Our target is a DinB family protein from Exiguobacterium.

Target sequence: MPDKTNTLHLFSTYLEWLDSLIDIDEATWDTPLATGKWSMKAIILHMTNWDDYLMRETVPALQTGREVVFPEFDAFNQRAIDQVERGISSHDVLAEARSTRQTLIESIERRGTLSADAEATLFHILEEFIEHDRHHEHQIDTFLHRSGQEKPS

Starting nanobody: QVQLQESGGGLVQPGGSLRLSCAASGSIYSIQGRGWYRQAPGKQREQVATITRDGKTNYADSVKGRFTISRDNAKNTVYLQMNSLKPEDTAVYYCNALVMVGMDGRGESWGQGTQVTVSS

Modelled complex:
């Protein structure tokens, strides 16, 4: 049963999972998970872009009593594809993902006093994003295992 | 995971009205769109009305002008107002939600359905 401290802890475990990818080779990072699917680069950039959205738009909306509004998903998600096409390295993908998630966690910790409804909304969104993290972590872990690229533990 | 619960079905005379409701719970921020479908005995399920996240609506030709989809974001509920009902509208009505499932694809969640019967 998650409470607020446990939810923030679970949200931060993504950082540990990211660290487990540090020795995966560039060719693997660039390989689509399956025909017509995204690569690890695209998936992790996608997660980073949503973390950035939460930090820039969602937390401020809750702090000021505004409605939380998410963009149309397909158009927003195209950003990660465009970033991969421009040739970002796996090192930079990891660095950006780690920095963005850490900064988002800090902004949530510094959120101040929210209304009861805004506080509940924030933590409901975090729980959804933890499920989203686990989904993508599982996709990538399965791909790496199938490819013979085991993560250091 | 998104759970959907329909309500508001029943028996009504031709020309009558009903309002169906569909409440969503769970991973509601993953929903891109909501809709109503119906299935009469022996027929394929057909789209009746949809509403996108940005509020754009779409209707089957057979219900245009008679049915209206709307939503209440505070209650995570969509409605189907059905006016000028005909015997041909008799069906089980299902709500659905189009859900973004990571980057790998899209999913749908379905309610259990509510019976609408239009009979003299």

Every structure and binding effect we will see comes from a computer prediction, not a measurement.

Numbering sequentially along each chain, we begin with the binder's Y to F at position 29, in CDR1. The starting nanobody has no reliable pose, so we cannot say what Y29 touches. The predicted outcome: a loss of affinity. This mutant, lacking the ring's hydroxyl, also has no pose to explain the result, and the start remains our working design.

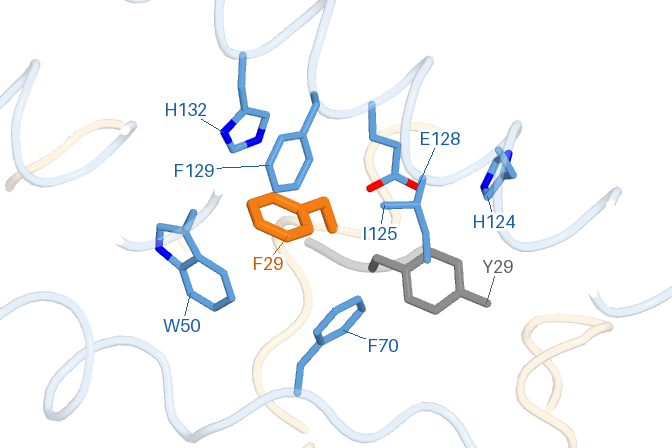
Y to F at position 29 near target F70 and E128, with the old side chain gray, the new one orange and target residues blue. Each close-up shows one of several predicted models, with close polar atoms joined by dashes; some don't hold up in repeat predictions, and the text doesn't count them.

Next is R to K at position 106, in CDR3, again with no contacts to go on. The computed outcome is no real change in binding. The positive charge is preserved, the pose is still uncertain, and we keep the start.

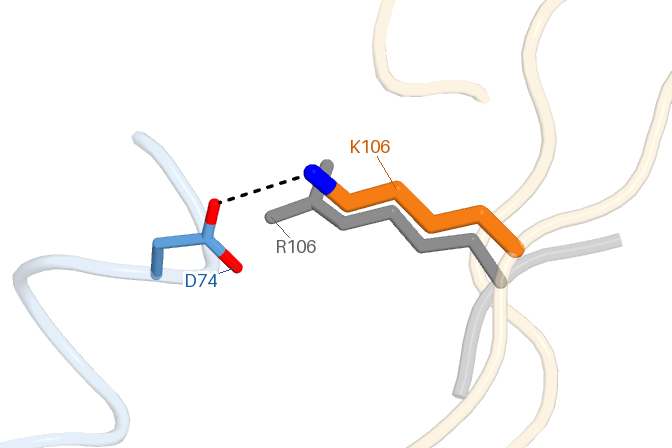
R to K at position 106, with target D74.

Now we pair M to I at position 100 with G to R at position 105, both in CDR3 and neither with known contacts. Modeling suggests that the binder gains a great deal of affinity. A credible pose appears, with I100 against the target's F70 and F73 and R105 just grazing F73. A branched hydrocarbon plausibly suits those aromatic rings, though this mutant cannot divide the credit. It becomes the working design.

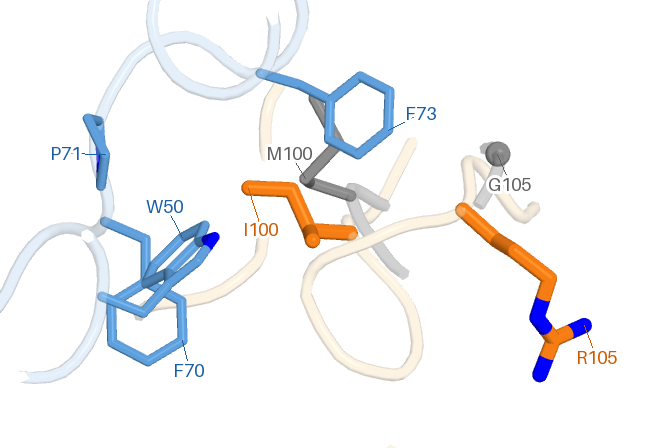
The swaps at 100 and 105 near target F70 and F73, with the old binder overlaid on the new pose.

We try Y to N at position 29 with G to E at position 102, in CDR3. Y29 rests against target V68, F70, T121, H124, I125 and E128, hydrogen bonds to E128, and pairs backbone to backbone with F70. G102's backbone bonds to target H132. The prediction is a large loss of affinity. No dependable pose survives. Asparagine may be too small for tyrosine's site, or glutamate unwelcome near the target's acidic residues. Neither swap is kept.

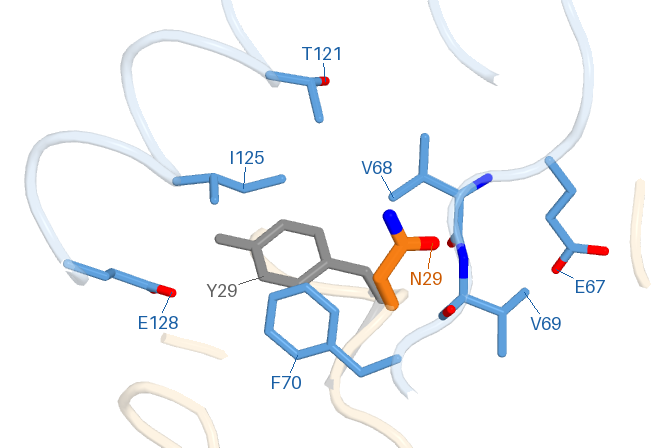
Y to N at position 29, overlaid on the working design's pose near target V68, F70 and E128.

Take I to W at position 100 with G to Y at position 102. These residues contact the target's F70 and F73, and its H132, respectively. The modeled outcome is a steep loss of binding. W100 lies on target F73 and D74, while Y102 keeps the backbone bond and covers E131, H132 and H135. Binder M103 picks up F73, but CDR1 loses S27's bond to target H124 and Y29's bonds to F70 and E128. The bulky rings probably shift the binder, so we discard them.

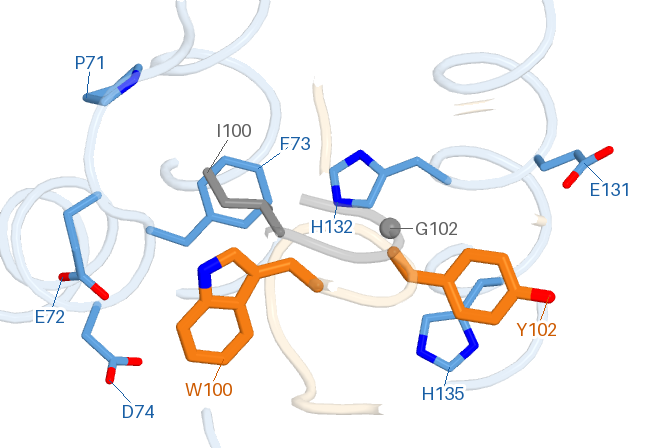
W100 and Y102 replacing I and G, near target F73, D74, H132 and H135.

Here is Y to L at position 29 alone, where tyrosine bridges the target's F70 loop and E128 helix. In the model, the binder loses much of its affinity. Its pose becomes uncertain. Leucine is hydrophobic, but presumably lacks the reach and hydroxyl this site favors. Y29 stays.

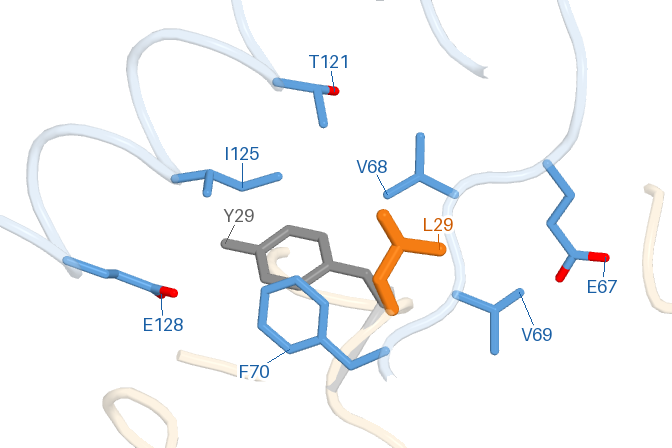
Y to L at position 29, overlaid on the working design's pose near target F70, I125 and E128.

We combine G to Y at position 102 with M to F at position 103. Beside G102's bond to target H132, M103 nestles against W50, E128, F129 and H132, and its backbone bonds to W50 and N77. Predicted result: a large drop in affinity. There is no trustworthy pose. Rigid rings may crowd a space that suits flexible methionine, though either swap could be responsible. We keep neither.

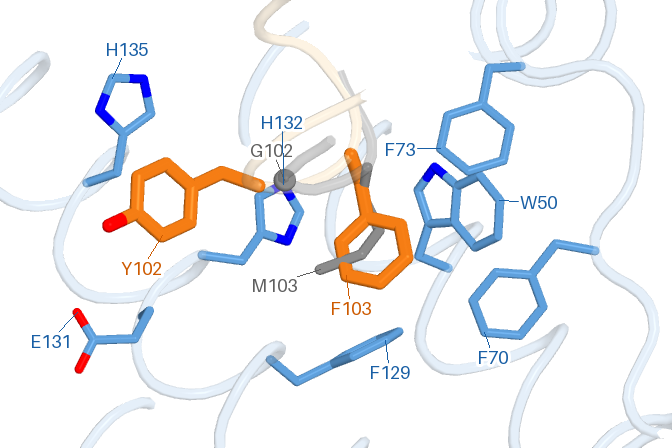
Y102 and F103 replacing G and M, near target W50, F129 and H132.

Back in CDR1, we make S to T at position 27. The serine hydrogen bonds to target H124 and E128. The expected outcome is a major loss of binding. T27 only brushes H124, while binder Y29 leaves target T121 and binder I100 leaves F70. The extra methyl group likely misplaces the hydroxyl and nudges the interface. Serine stays.

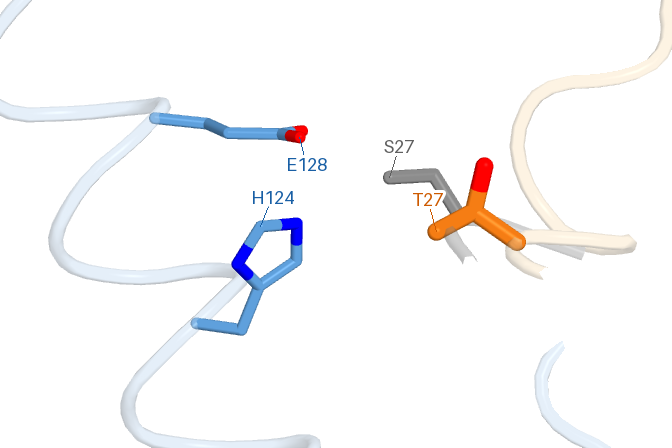
S to T at position 27, with target H124 and E128.

Consider I to T at position 100 with M to W at position 103. I100 lies on target F70 and F73, and M103 on the patch around W50 and F129. Modeling suggests the binder loses affinity heavily. We can no longer place it reliably. Threonine may be too polar for the rings, or tryptophan too large for methionine's space. The working design stands.

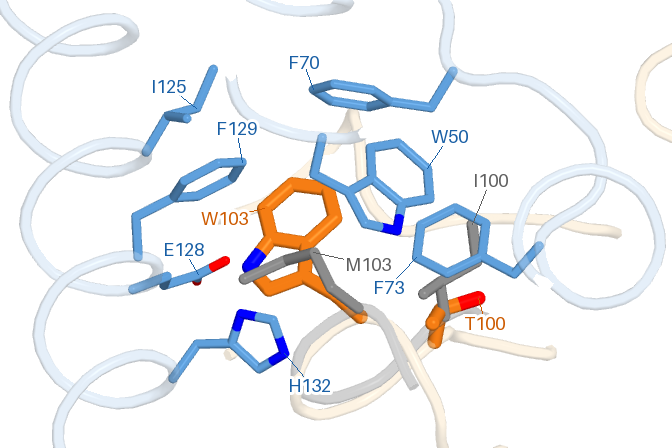
T100 and W103 replacing I and M, near target W50, F70, F73 and F129.

Next come Y to M at position 29 and R to I at position 53, in CDR2. Both original residues hydrogen bond to the backbone of target F70, and Y29 also bonds to E128. For this pair, the prediction is a large loss of affinity. The pose is unresolved. Neither new side chain can donate a hydrogen bond, a plausible cause that we cannot pin on one position. Both are dropped.

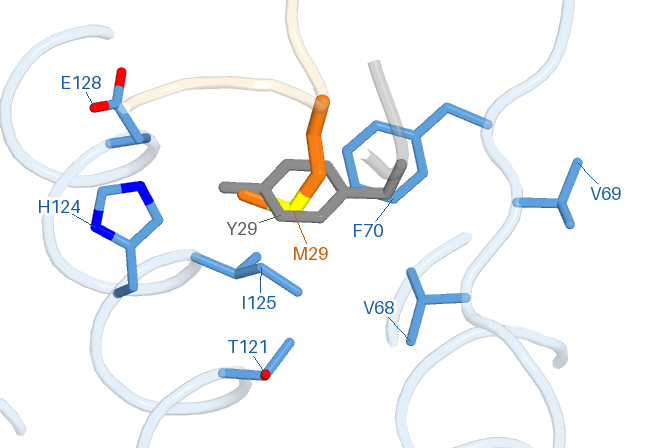
Y to M at position 29, with target V68, F70 and E128.

We return to R to K at position 106. In the current design, R106 leans on target F73 and forms a salt bridge with D74. The computed outcome is a gain in binding. K106 keeps both interactions, and binder I100 now reaches target W50. Perhaps the slimmer lysine lets CDR3 settle, a benefit hidden in the poorly placed starting binder. This is our new working design.

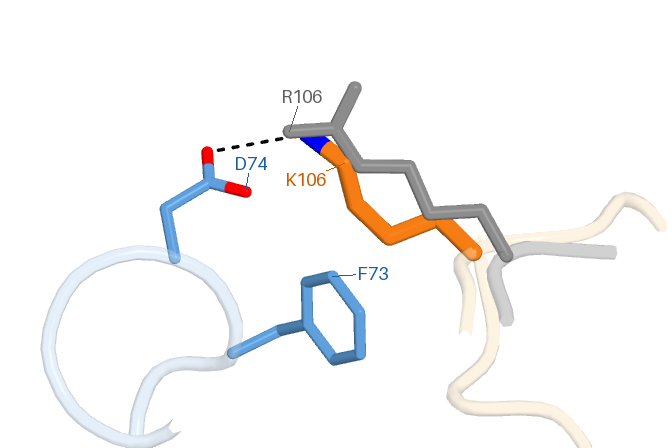
R to K at position 106, with target F73 and D74.

Now M to S at position 103. The methionine fits against target W50, F129 and H132, with a backbone bond to N77. The model suggests a sharp fall in affinity. No convincing pose remains. Serine could offer the same backbone bond, so the missing hydrophobic side chain is the likely cause. We retain M103.

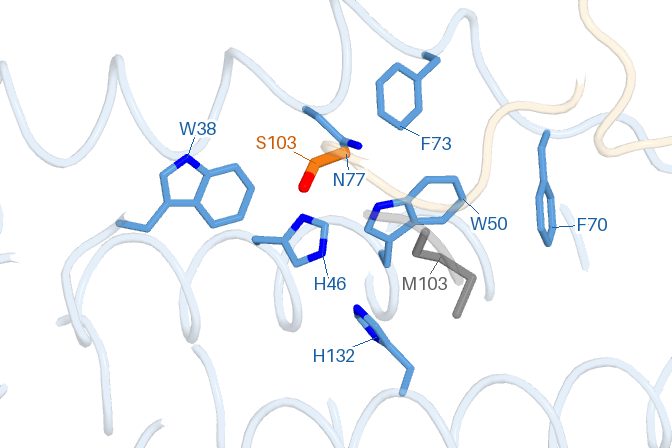
M to S at position 103, overlaid on the working design's pose near target W50, N77 and H132.

We pair Y to R at position 29 with R to G at position 53. Y29 still spans target F70 and E128, and R53 bonds to the backbone of F70 and P71. Predicted outcome: a severe loss of affinity. The mutant cannot be placed with confidence. Losing the ring and the arginine's donors together may release that target loop. Neither swap goes forward.

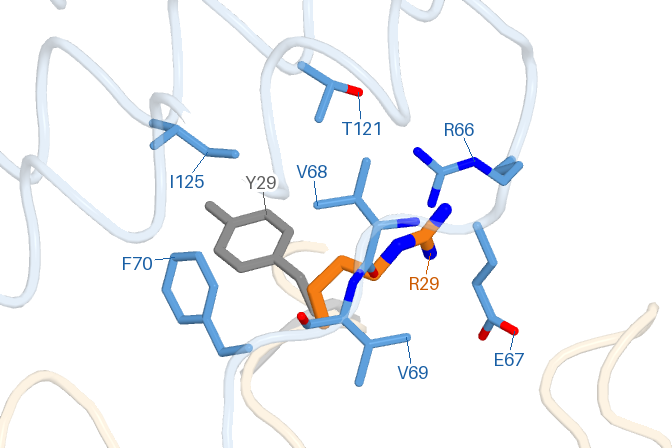
Y to R at position 29, overlaid on the working design's pose near target V68, F70 and I125.

Take D to S at position 104, in CDR3, with K to R at position 106. D104 hydrogen bonds to target H46, H132 and H136, while K106 pairs with D74. The modeled outcome is a large loss of binding. The pose becomes unreliable. Since an earlier design differing only in having D104 docked with R106, the serine is implicated, probably because it cannot engage the histidines as a carboxylate does. We discard this mutant.

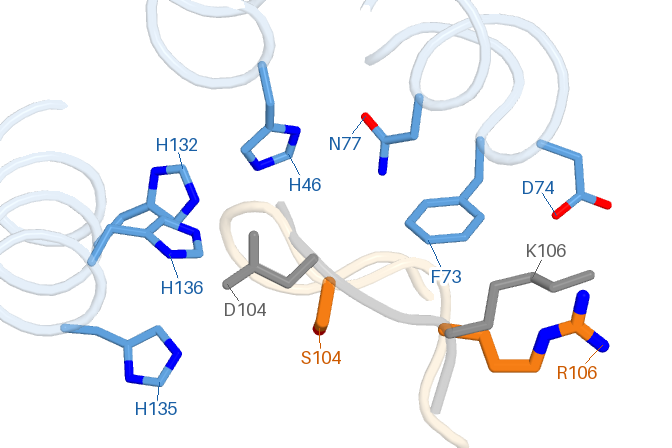
S104 and R106 replacing D and K, overlaid on the working design's pose near target H46, D74, H132 and H136.

Here is G to N at position 102, where glycine's contact is its backbone bond to target H132. Modeling suggests that the binder gains affinity. N102 merely skims H132, without that bond, so the contacts do not explain the gain. An effect on loop shape is possible. We adopt it as the working design.

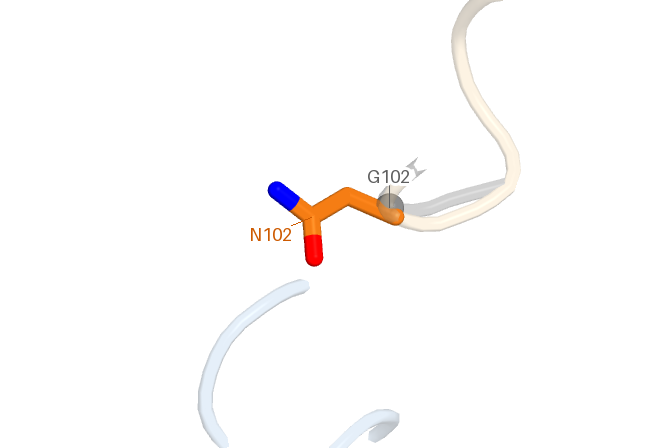
G to N at position 102, with no target residue close enough to draw.

We try R to G at position 105, where arginine only grazes target F73. The prediction: a large loss of affinity. G105 grazes F73 too, and binder Y29 loses touch with target T121, hardly enough to explain the drop. Glycine may leave CDR3 too flexible. R105 stays, and probably contributed to the earlier gain alongside I100.

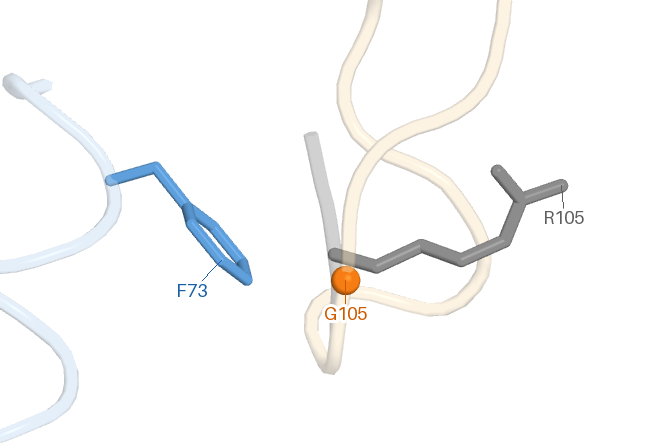
R to G at position 105, with target F73.

Now M to L at position 103 with D to N at position 104. M103 contacts target W50, F129, H132 and N77, and D104 bonds to the histidine cluster. The expected outcome is a loss of binding. L103 keeps the packing and adds target F70, and binder Q32 gains target E72. But the N77 bond goes, and N104 simply rests on H135. The lost hydrogen bonds probably outweigh the added packing, though the swaps are not separated. We keep neither.

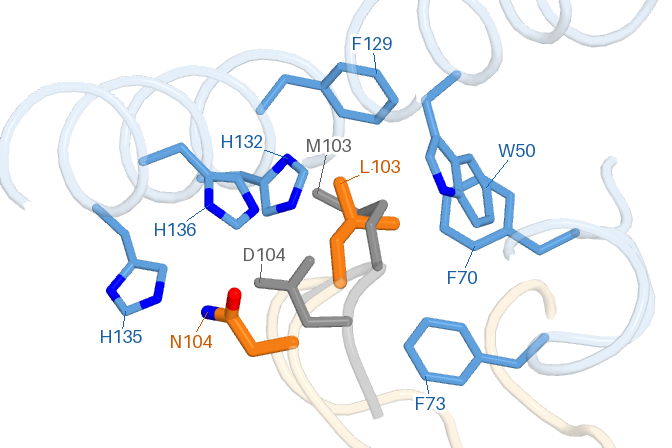
L103 and N104 replacing M and D, near target W50, F129, H132 and H135.

We make N to I at position 102, where asparagine hardly meets target H132. In the model, the binder loses affinity. I102 lightly touches target E128, E131 and H132. Binder R53 gains packing on target P71, and M103 on E128, but M103's bond to N77 and D104's bonds to H46 and H132 disappear. The branched side chain may distort the loop. N102 stays.

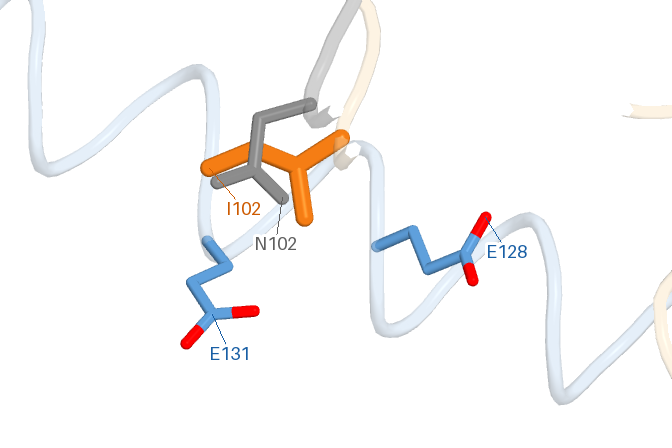
N to I at position 102, with target E128 and E131.

The best design overall carries I100, N102, R105 and K106. It is predicted to bind far better than the start, with moderate confidence in its interface.

Final nanobody: QVQLQESGGGLVQPGGSLRLSCAASGSIYSIQGRGWYRQAPGKQREQVATITRDGKTNYADSVKGRFTISRDNAKNTVYLQMNSLKPEDTAVYYCNALVIVNMDRKGESWGQGTQVTVSS

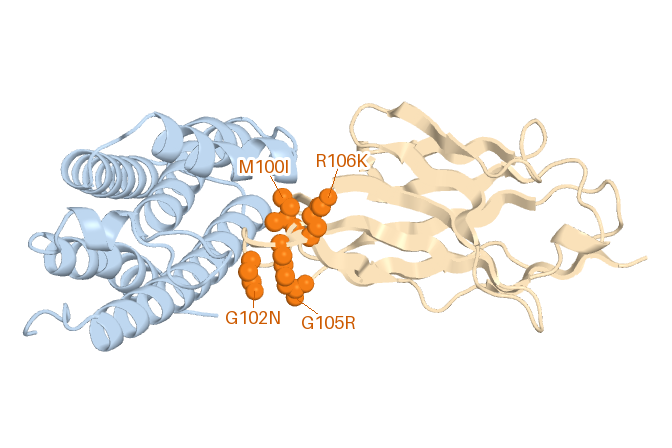
The final complex, with the target pale blue, the binder pale orange and side chains that differ from the start as orange spheres.

So what does this target want? In CDR1, the predictions favor a small hydroxyl at binder position 27 for target H124 and E128, and tyrosine at 29, whose ring and hydroxyl span F70 to E128. Binder Q32 and R53 hydrogen bond to the target backbone between F70 and F73, though neither was tested alone.

In CDR3, they favor a compact hydrophobic residue at 100 for target W50, F70 and F73, and a flexible one at 103 for W50, F129 and H132. Position 104 seems to need a carboxylate for target H46, H132 and H136, and 106 a positive charge for D74, preferably lysine. Asparagine at 102 and arginine at 105 help despite minimal contact.

The predictions discourage replacing Y29, branching at 27 or 102, shrinking 103, neutralizing 104 or putting glycine at 105. Large rings at 100, 102 and 103 also fare poorly, though they were tried only in paired swaps. In these models, extra packing does not pay when it costs the hydrogen bonds that position the loops.